User: A loop tryptophan sits beside a helical surface in my target, bacterial holo-[acyl-carrier-protein] synthase. What does that site want from a nanobody binder?

Target: MICGLGIDLVEISRIEQMLARWPERFVQRVFTPEEIALCESRGNRAAAFAARFAAKEAFSKALGTGVDKNFSWKDFAVHNHENGRPQPALSSRLAKRLQGTAVHVSLSHSDHYATAVVILEKTAWKI

Starting nanobody: QVQLQESGGGLVQPGGSLRLSCAASGTDFVLFYMGWYRQAPGKERELVASITSAGSIKYAESVEGRFTISRDNVKNTLYLQMNSLKPEDTAMYYCRDLIFGSWGQGTQVTVSS

The predicted pose of the binder on its target:
Amino acid sequence: MICGLGIDLVEISRIEQMLARWPERFVQRVFTPEEIALCESRGNRAAAFAARFAAKEAFSKALGTGVDKNFSWKDFAVHNHENGRPQPALSSRLAKRLQGTAVHVSLSHSDHYATAVVILEKTAWKI
Amino acid sequence: QVQLQESGGGLVQPGGSLRLSCAASGTDFVLFYMGWYRQAPGKERELVASITSAGSIKYAESVEGRFTISRDNVKNTLYLQMNSLKPEDTAMYYCRDLIFGSWGQGTQVTVSS
């Protein structure tokens, strides 16, 4: 049963400006070390960061909370499987909260925009 | 470091209007995820309205239809237009940078009759 859905669209140029203005503070505030290593390895690092920023926003929408005072940017991350497919990663706090819930993520970008979709799906329950 | 300064609070009668402003110094506001919060006496701070870097807006249910968040990228200023004010809107109002988590000092809004 789908219990949450979020989508977000991010201008890559805004992420470029954040990276240029606060190259350390923005990156270390928002992204996990694993995400940083992955994005820095890409030819278009700004697009890689933008897609993951969009994924974090999409996740907060899927939860229904949005960005509130209890939101932590690093609670939801997007890593890669060894085959290169995106892999959602949850903090311990969110993993406990979302026990029994599968998280799905998909990323895409054009020259100017990055987008992400997040689906929360409860596993089947016995009565 | 982003420094935030709120203004525009005051005493107003029920049904009245106020416009709050939040000025940032030393930075470009357009790049930030911004929000207005409020704290009534004895309560926790609560989100009132937010605007994402892409311009998407969210309101608390209690203020939707009455409050409008906006920003002026040229003046580097965030606004909260508050219409149809009610006594329960009485609170200290804060603006916040939602990327880095910085807070302003706050401006008091008192709705009293």

Advisor: Every structure and binding effect here comes from a model, with nothing measured. Numbering is sequential along each chain, rather than by an antibody scheme. Substitutions are always in the binder, and each mutant is compared with the parent sequence, the best design so far.

User: CDR1's Tyr33 rests against target Phe53, Glu57, Val67 and Trp73, while CDR3's Gly101 grazes target Arg29. Is Tyr33His/Gly101Pro an improvement?

Advisor: No, it's predicted to be a large step backward, with no reliable binding mode. Histidine may fill the space poorly, or proline may distort CDR3; the two effects can't be separated.

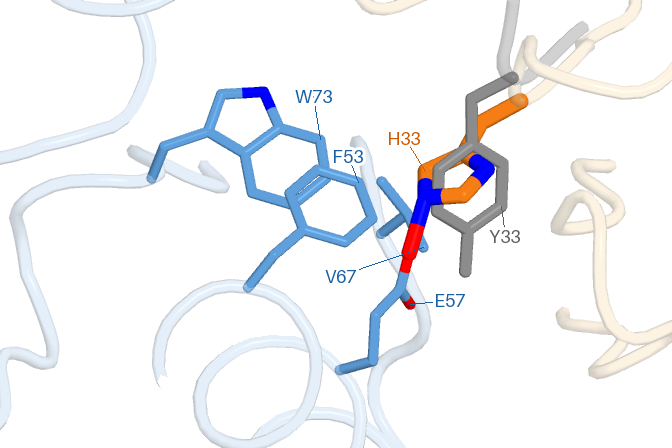
Tyr33His beside target Phe53, Glu57, Val67 and Trp73, with the old side chain gray, the new one orange and target residues blue. Here and below, any dashes link polar atoms that lie close in one sampled model; the text counts only contacts that most of the models share.

User: Leu31 in CDR1 only brushes target Arg14. Evaluate Leu31Pro.

Advisor: It probably matches the parent sequence. Proline keeps that marginal contact, and binder Ser53 loses a backbone hydrogen bond with Arg14 at no apparent cost.

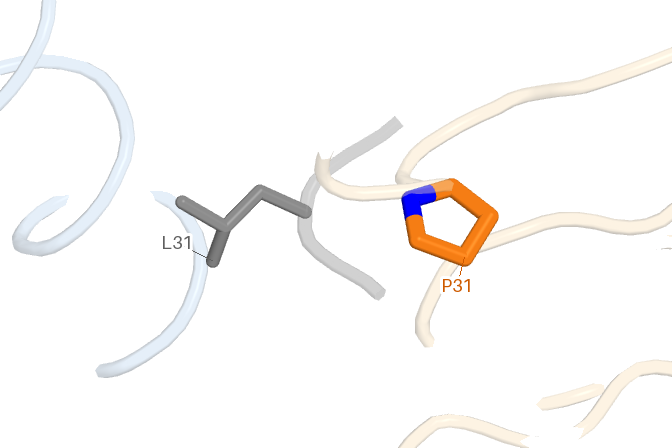
Leu31Pro, with the old binder laid onto the new pose.

User: In CDR3, Ile99 contacts target Met18, Phe26, Phe53 and Trp73, with a backbone hydrogen bond to Arg29. Binder Phe100 meets target Met18, Trp22, Arg25, Phe26 and Arg29. Is complex formation favoured by Ile99Gln/Phe100Tyr?

Advisor: It's strongly disfavoured in the prediction, and no convincing complex emerges. Both substitutions bring polar groups to a largely hydrophobic patch, where burying them is probably costly.

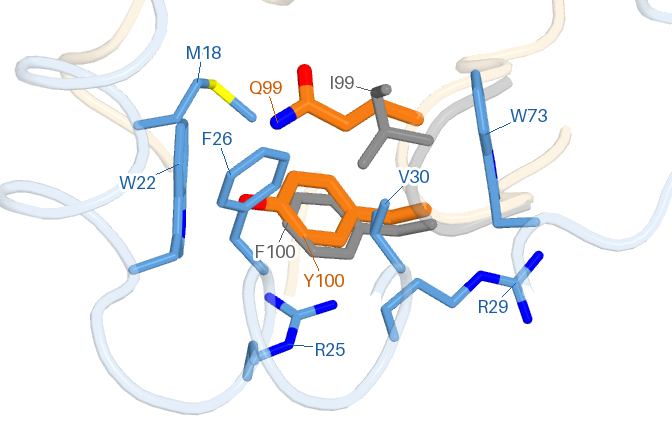
Ile99Gln/Phe100Tyr laid onto the earlier pose, near target Met18, Trp22, Phe26 and Trp73.

User: CDR1's Gly26 has no lasting target contact. Could Gly26Tyr give a tighter hold?

Advisor: No, the predicted hold stays similar. Contacts elsewhere rearrange, but tyrosine doesn't engage the target either, which likely explains the indifference.

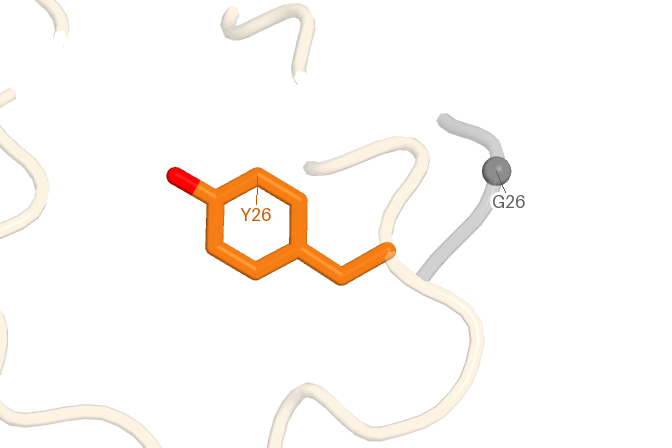
Gly26Tyr, with the old binder laid onto the new pose.

User: CDR2's Lys58 skims target Gly64 and Thr65. CDR3's Leu98 touches target Val67 and makes a backbone hydrogen bond with Trp73. Is Lys58Thr/Leu98Trp an improvement?

Advisor: No, it's a predicted step backward. Tryptophan keeps leucine's contacts, while threonine loses lysine's faint ones. So small a difference doesn't clearly explain the decline.

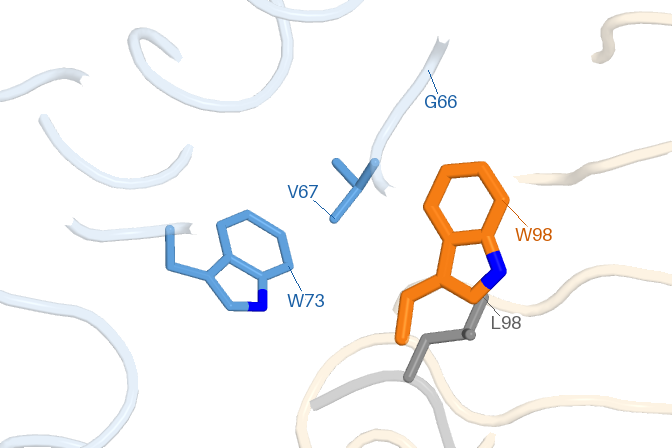
Leu98Trp near target Gly66, Val67 and Trp73.

User: Evaluate Tyr33Arg, replacing the ring that lies against target Phe53, Glu57, Val67 and Trp73.

Advisor: It probably outperforms the parent sequence, and is carried forward. Arginine stays against Trp73 and forms a salt bridge with Glu57. The pose shifts, and binder Leu31 replaces Ser53 in making a backbone hydrogen bond with target Arg14. The likely gain comes from giving the glutamate a positive partner on a side chain long enough to retain some packing.

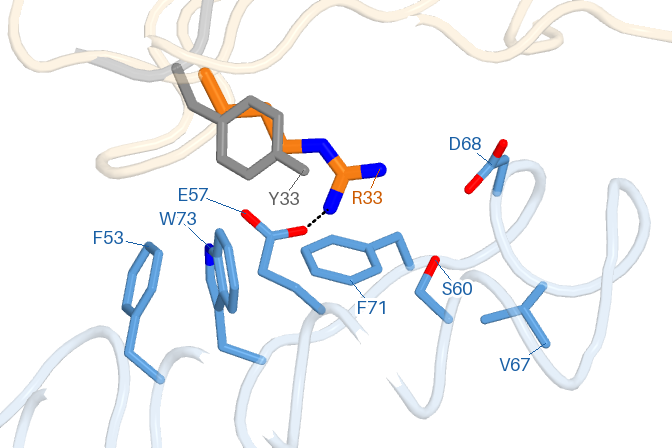
Tyr33Arg among target Phe53, Glu57, Ser60, Val67 and Trp73.

User: CDR2's Ser56 grazes target Lys61, and binder Phe100 now lies against target Trp22, Arg25 and Phe26. Does Ser56Glu/Phe100Glu favour complex formation?

Advisor: It's predicted to disfavour it heavily, leaving no dependable pose. Despite the nearby positive residues, a carboxylate is probably a poor replacement for a ring among aromatics, though Ser56Glu may contribute.

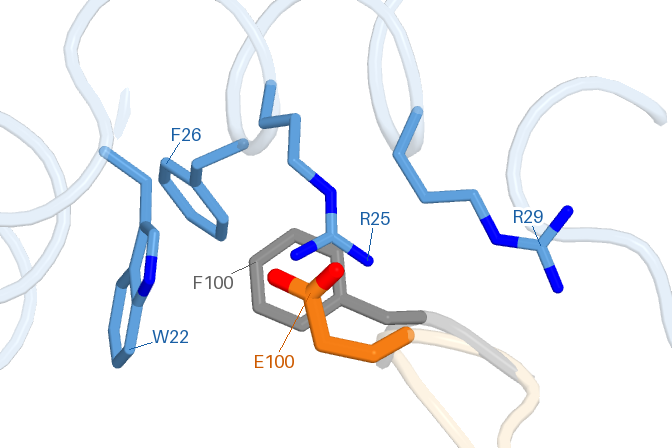
Phe100Glu laid onto the earlier pose, near target Trp22, Arg25, Phe26 and Arg29.

User: Binder Leu98 now has just its backbone hydrogen bond with target Trp73. Could Leu98Arg tighten the hold?

Advisor: No, a looser hold is expected. The arginine pairs with target Glu57, the Trp73 bond disappears, and the shifted pose takes binder Leu31 off target Gln17, Met18 and Trp22. Reaching a glutamate already served by binder Arg33 may not repay those losses.

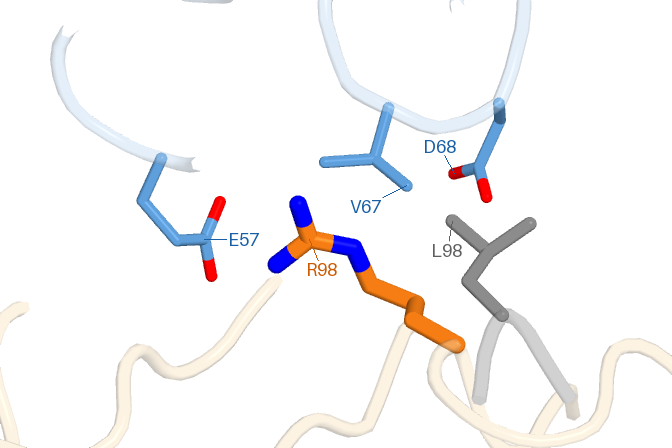
Leu98Arg near target Glu57, Val67 and Asp68.

User: CDR1's Thr27 brushes target Arg21, and CDR2's Ser53 leans on target Arg14. Is Thr27Ser/Ser53Leu an improvement?

Advisor: No, it's predicted to be on par. Ser27 keeps the light contact, while Leu53 moves to target Phe53, apparently trading one contact for another of similar worth.

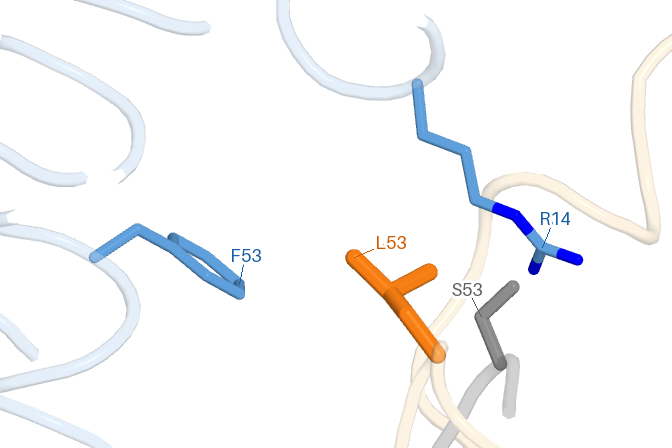
Ser53Leu with target Arg14 and Phe53.

User: CDR1's Phe32 touches target Met18 and Trp22, and binder Phe100 touches target Trp22, Arg25 and Phe26. Evaluate Phe32Arg/Phe100Thr.

Advisor: It probably underperforms the parent sequence by a wide margin. The mutant can't be placed with confidence, plausibly because two rings leave the same hydrophobic patch at once.

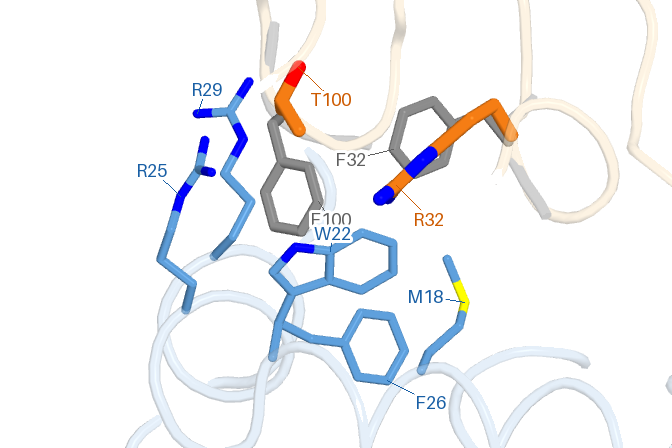
Phe32Arg/Phe100Thr laid onto the earlier pose, near target Met18, Trp22, Arg25 and Phe26.

User: CDR2's Ala54 makes no stable contact, and binder Leu98 has its backbone bond with target Trp73. Is complex formation favoured or disfavoured by Ala54Gly/Leu98Phe?

Advisor: Neither, according to the prediction. Phenylalanine keeps the bond and reaches target Val67, while glycine skims target Asp8 and Leu9. As the pose shifts, binder Phe29 takes over from Leu31 on target Met18 and Trp22, so gains and losses may cancel.

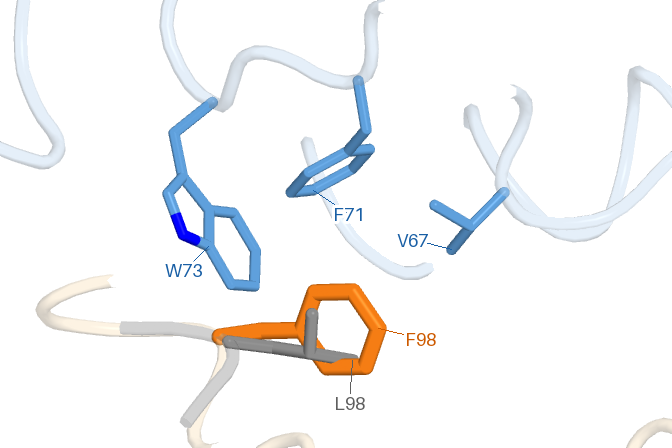
Leu98Phe near target Val67, Phe71 and Trp73.

User: In CDR2, Ser53 rests on target Arg14 and Tyr59 hardly reaches target Thr65. Could Ser53Asn/Tyr59Ile give a tighter hold?

Advisor: Yes, a tighter hold is predicted, and both substitutions join the parent sequence. Asparagine adds a hydrogen bond to Arg14, and Ile59 bonds with Thr65 backbone to backbone. Binder Lys58 also bonds to the backbone of target Gly66, and framework Leu47 meets target Val67. Better seating along this target loop may be the reason, though neither substitution can be credited alone.

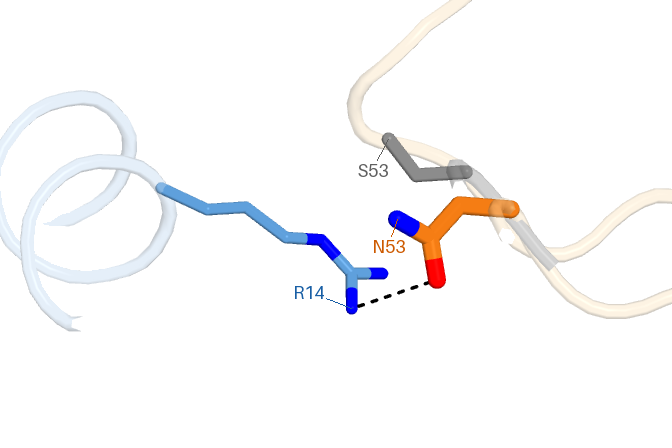
Ser53Asn beside target Arg14.

User: Binder Thr27 still grazes target Arg21, and binder Ala54 has no regular partner. Is Thr27Ile/Ala54Ser an improvement?

Advisor: Yes, a predicted improvement, and both are kept. Serine hydrogen-bonds to target Lys61, whereas isoleucine only brushes target Trp22. Binder Asp28 also switches its salt bridge from target Arg21 to Arg14. The new hydroxyl, the CDR1 rearrangement or both could be responsible.

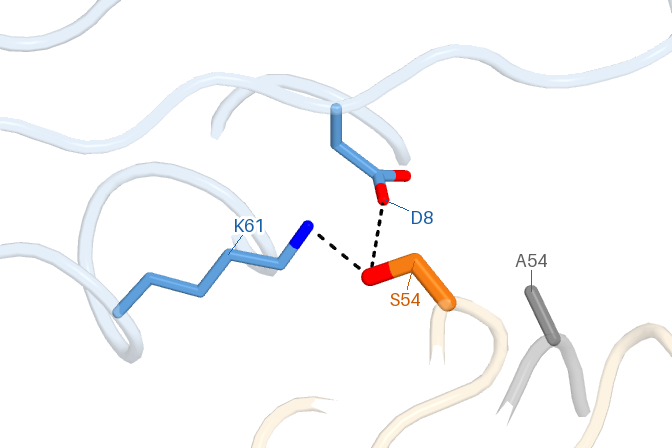
Ala54Ser with target Asp8 and Lys61.

User: Evaluate Ile27Leu/Asp28Tyr, which replaces the residues making that light touch on Trp22 and that salt bridge with Arg14.

Advisor: It probably falls far short of the parent sequence. Leucine has no persistent contact, and tyrosine settles on target Gln17, Met18 and Trp22. The added packing seemingly can't make up for the lost charge pair.

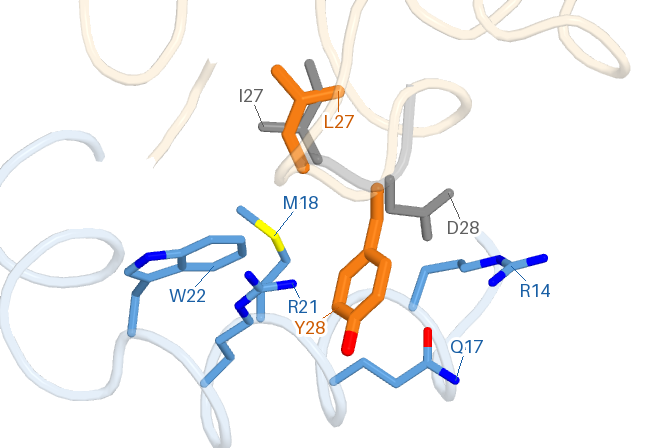
Ile27Leu/Asp28Tyr near target Arg14, Gln17, Met18 and Trp22.

User: Binder Ile99 nestles among target Phe26, Phe53 and Trp73, with a backbone bond to Arg29. Is complex formation favoured by Ile99Thr?

Advisor: It's computed to be strongly disfavoured. Threonine touches and hydrogen-bonds to Trp73, but loses both phenylalanines and the Arg29 bond. This lone substitution suggests that the aromatic pocket needs hydrophobic bulk more than a polar partner.

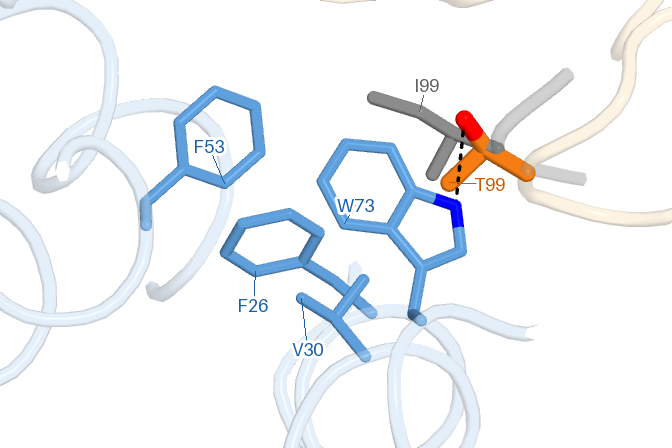
Ile99Thr among target Phe26, Val30, Phe53 and Trp73.

User: Binder Phe32 lies on target Met18, and binder Leu98 retains its backbone bond with target Trp73. Could Phe32Leu/Leu98Ile tighten the hold?

Advisor: No, the modelled hold is much looser. Isoleucine keeps the bond, but Leu32 leaves Met18 and only grazes target Arg14 and Trp22. The pose shifts and binder Asp28 loses its salt bridge. The ring may help position CDR1, although isoleucine's branching could also disturb CDR3.

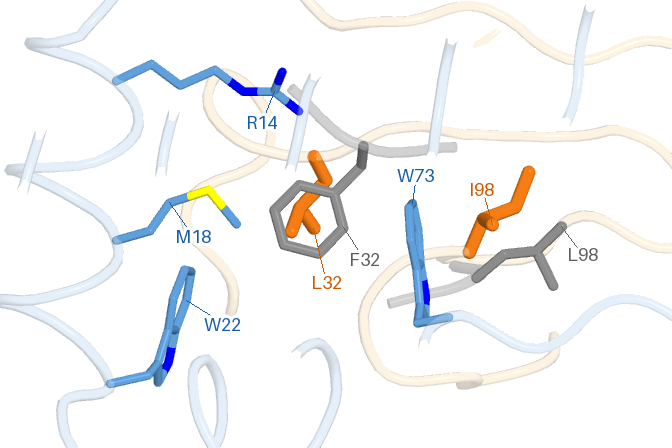
Phe32Leu/Leu98Ile near target Arg14, Met18, Trp22 and Trp73.

User: CDR2's Ile57 lightly touches target Thr65, and binder Leu98 has that same backbone bond. Is Ile57Ala/Leu98Gly an improvement?

Advisor: No, it's expected to be a step backward. Glycine preserves the bond, but alanine loses touch with the target, and binder Lys58 and Ala60 lose packing against target Ser60 and Val67, respectively. Smaller side chains may leave the binder's loops less well supported.

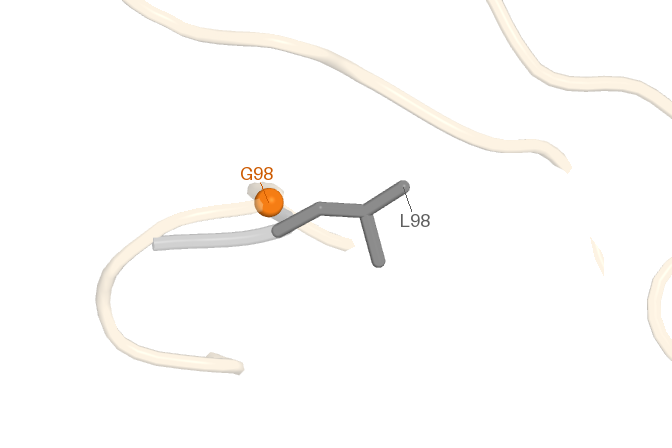
Leu98Gly in close-up.

User: Which design comes out best overall?

Advisor: The Thr27Ile/Tyr33Arg/Ser53Asn/Ala54Ser/Tyr59Ile mutant. It is predicted to bind far better than the starting nanobody, with a confidently modelled interface.

Final sequence: QVQLQESGGGLVQPGGSLRLSCAASGIDFVLFRMGWYRQAPGKERELVASITNSGSIKIAESVEGRFTISRDNVKNTLYLQMNSLKPEDTAMYYCRDLIFGSWGQGTQVTVSS

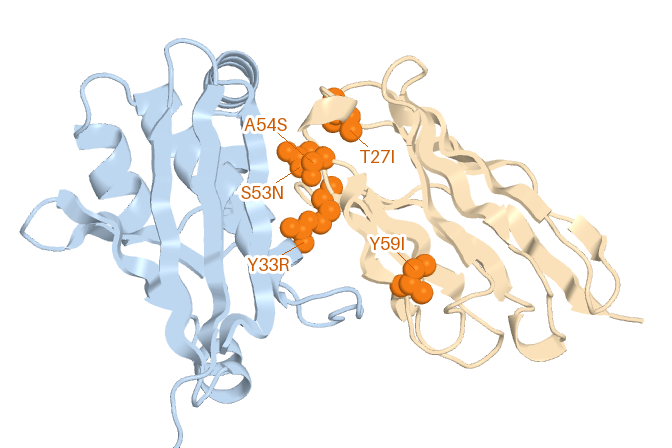
The final complex, with the target pale blue, the binder pale orange and side chains that differ from the start as orange spheres.

User: So what does this target want from a binder?

Advisor: The predictions favour a hydrophobic core with matched charges around it. Binder Ile99 supplies nonpolar bulk among target Phe26, Phe53 and Trp73. Binder Phe100 sets a ring against target Met18, Trp22, Arg25 and Phe26, and binder Phe32 also covers Met18. Arginine suits binder position 33, facing target Glu57, and is the only gain isolated by a single substitution. An acid at binder position 28 appears to suit target Arg14.

In CDR2, they favour small hydrogen-bonding side chains: in the final model, Asn53 bonds to target Asp8 and Ser54 to target Lys61. Binder Lys58 and the backbone of Ile59 engage the target loop around Thr65.

They argue against polar replacements at binder positions 99 and 100 and against removing Phe32 or Asp28, although only position 99 is varied alone. Nothing tried at binder position 98 improves on leucine, and arginine there shows that a new salt bridge can come with a worse predicted fit overall.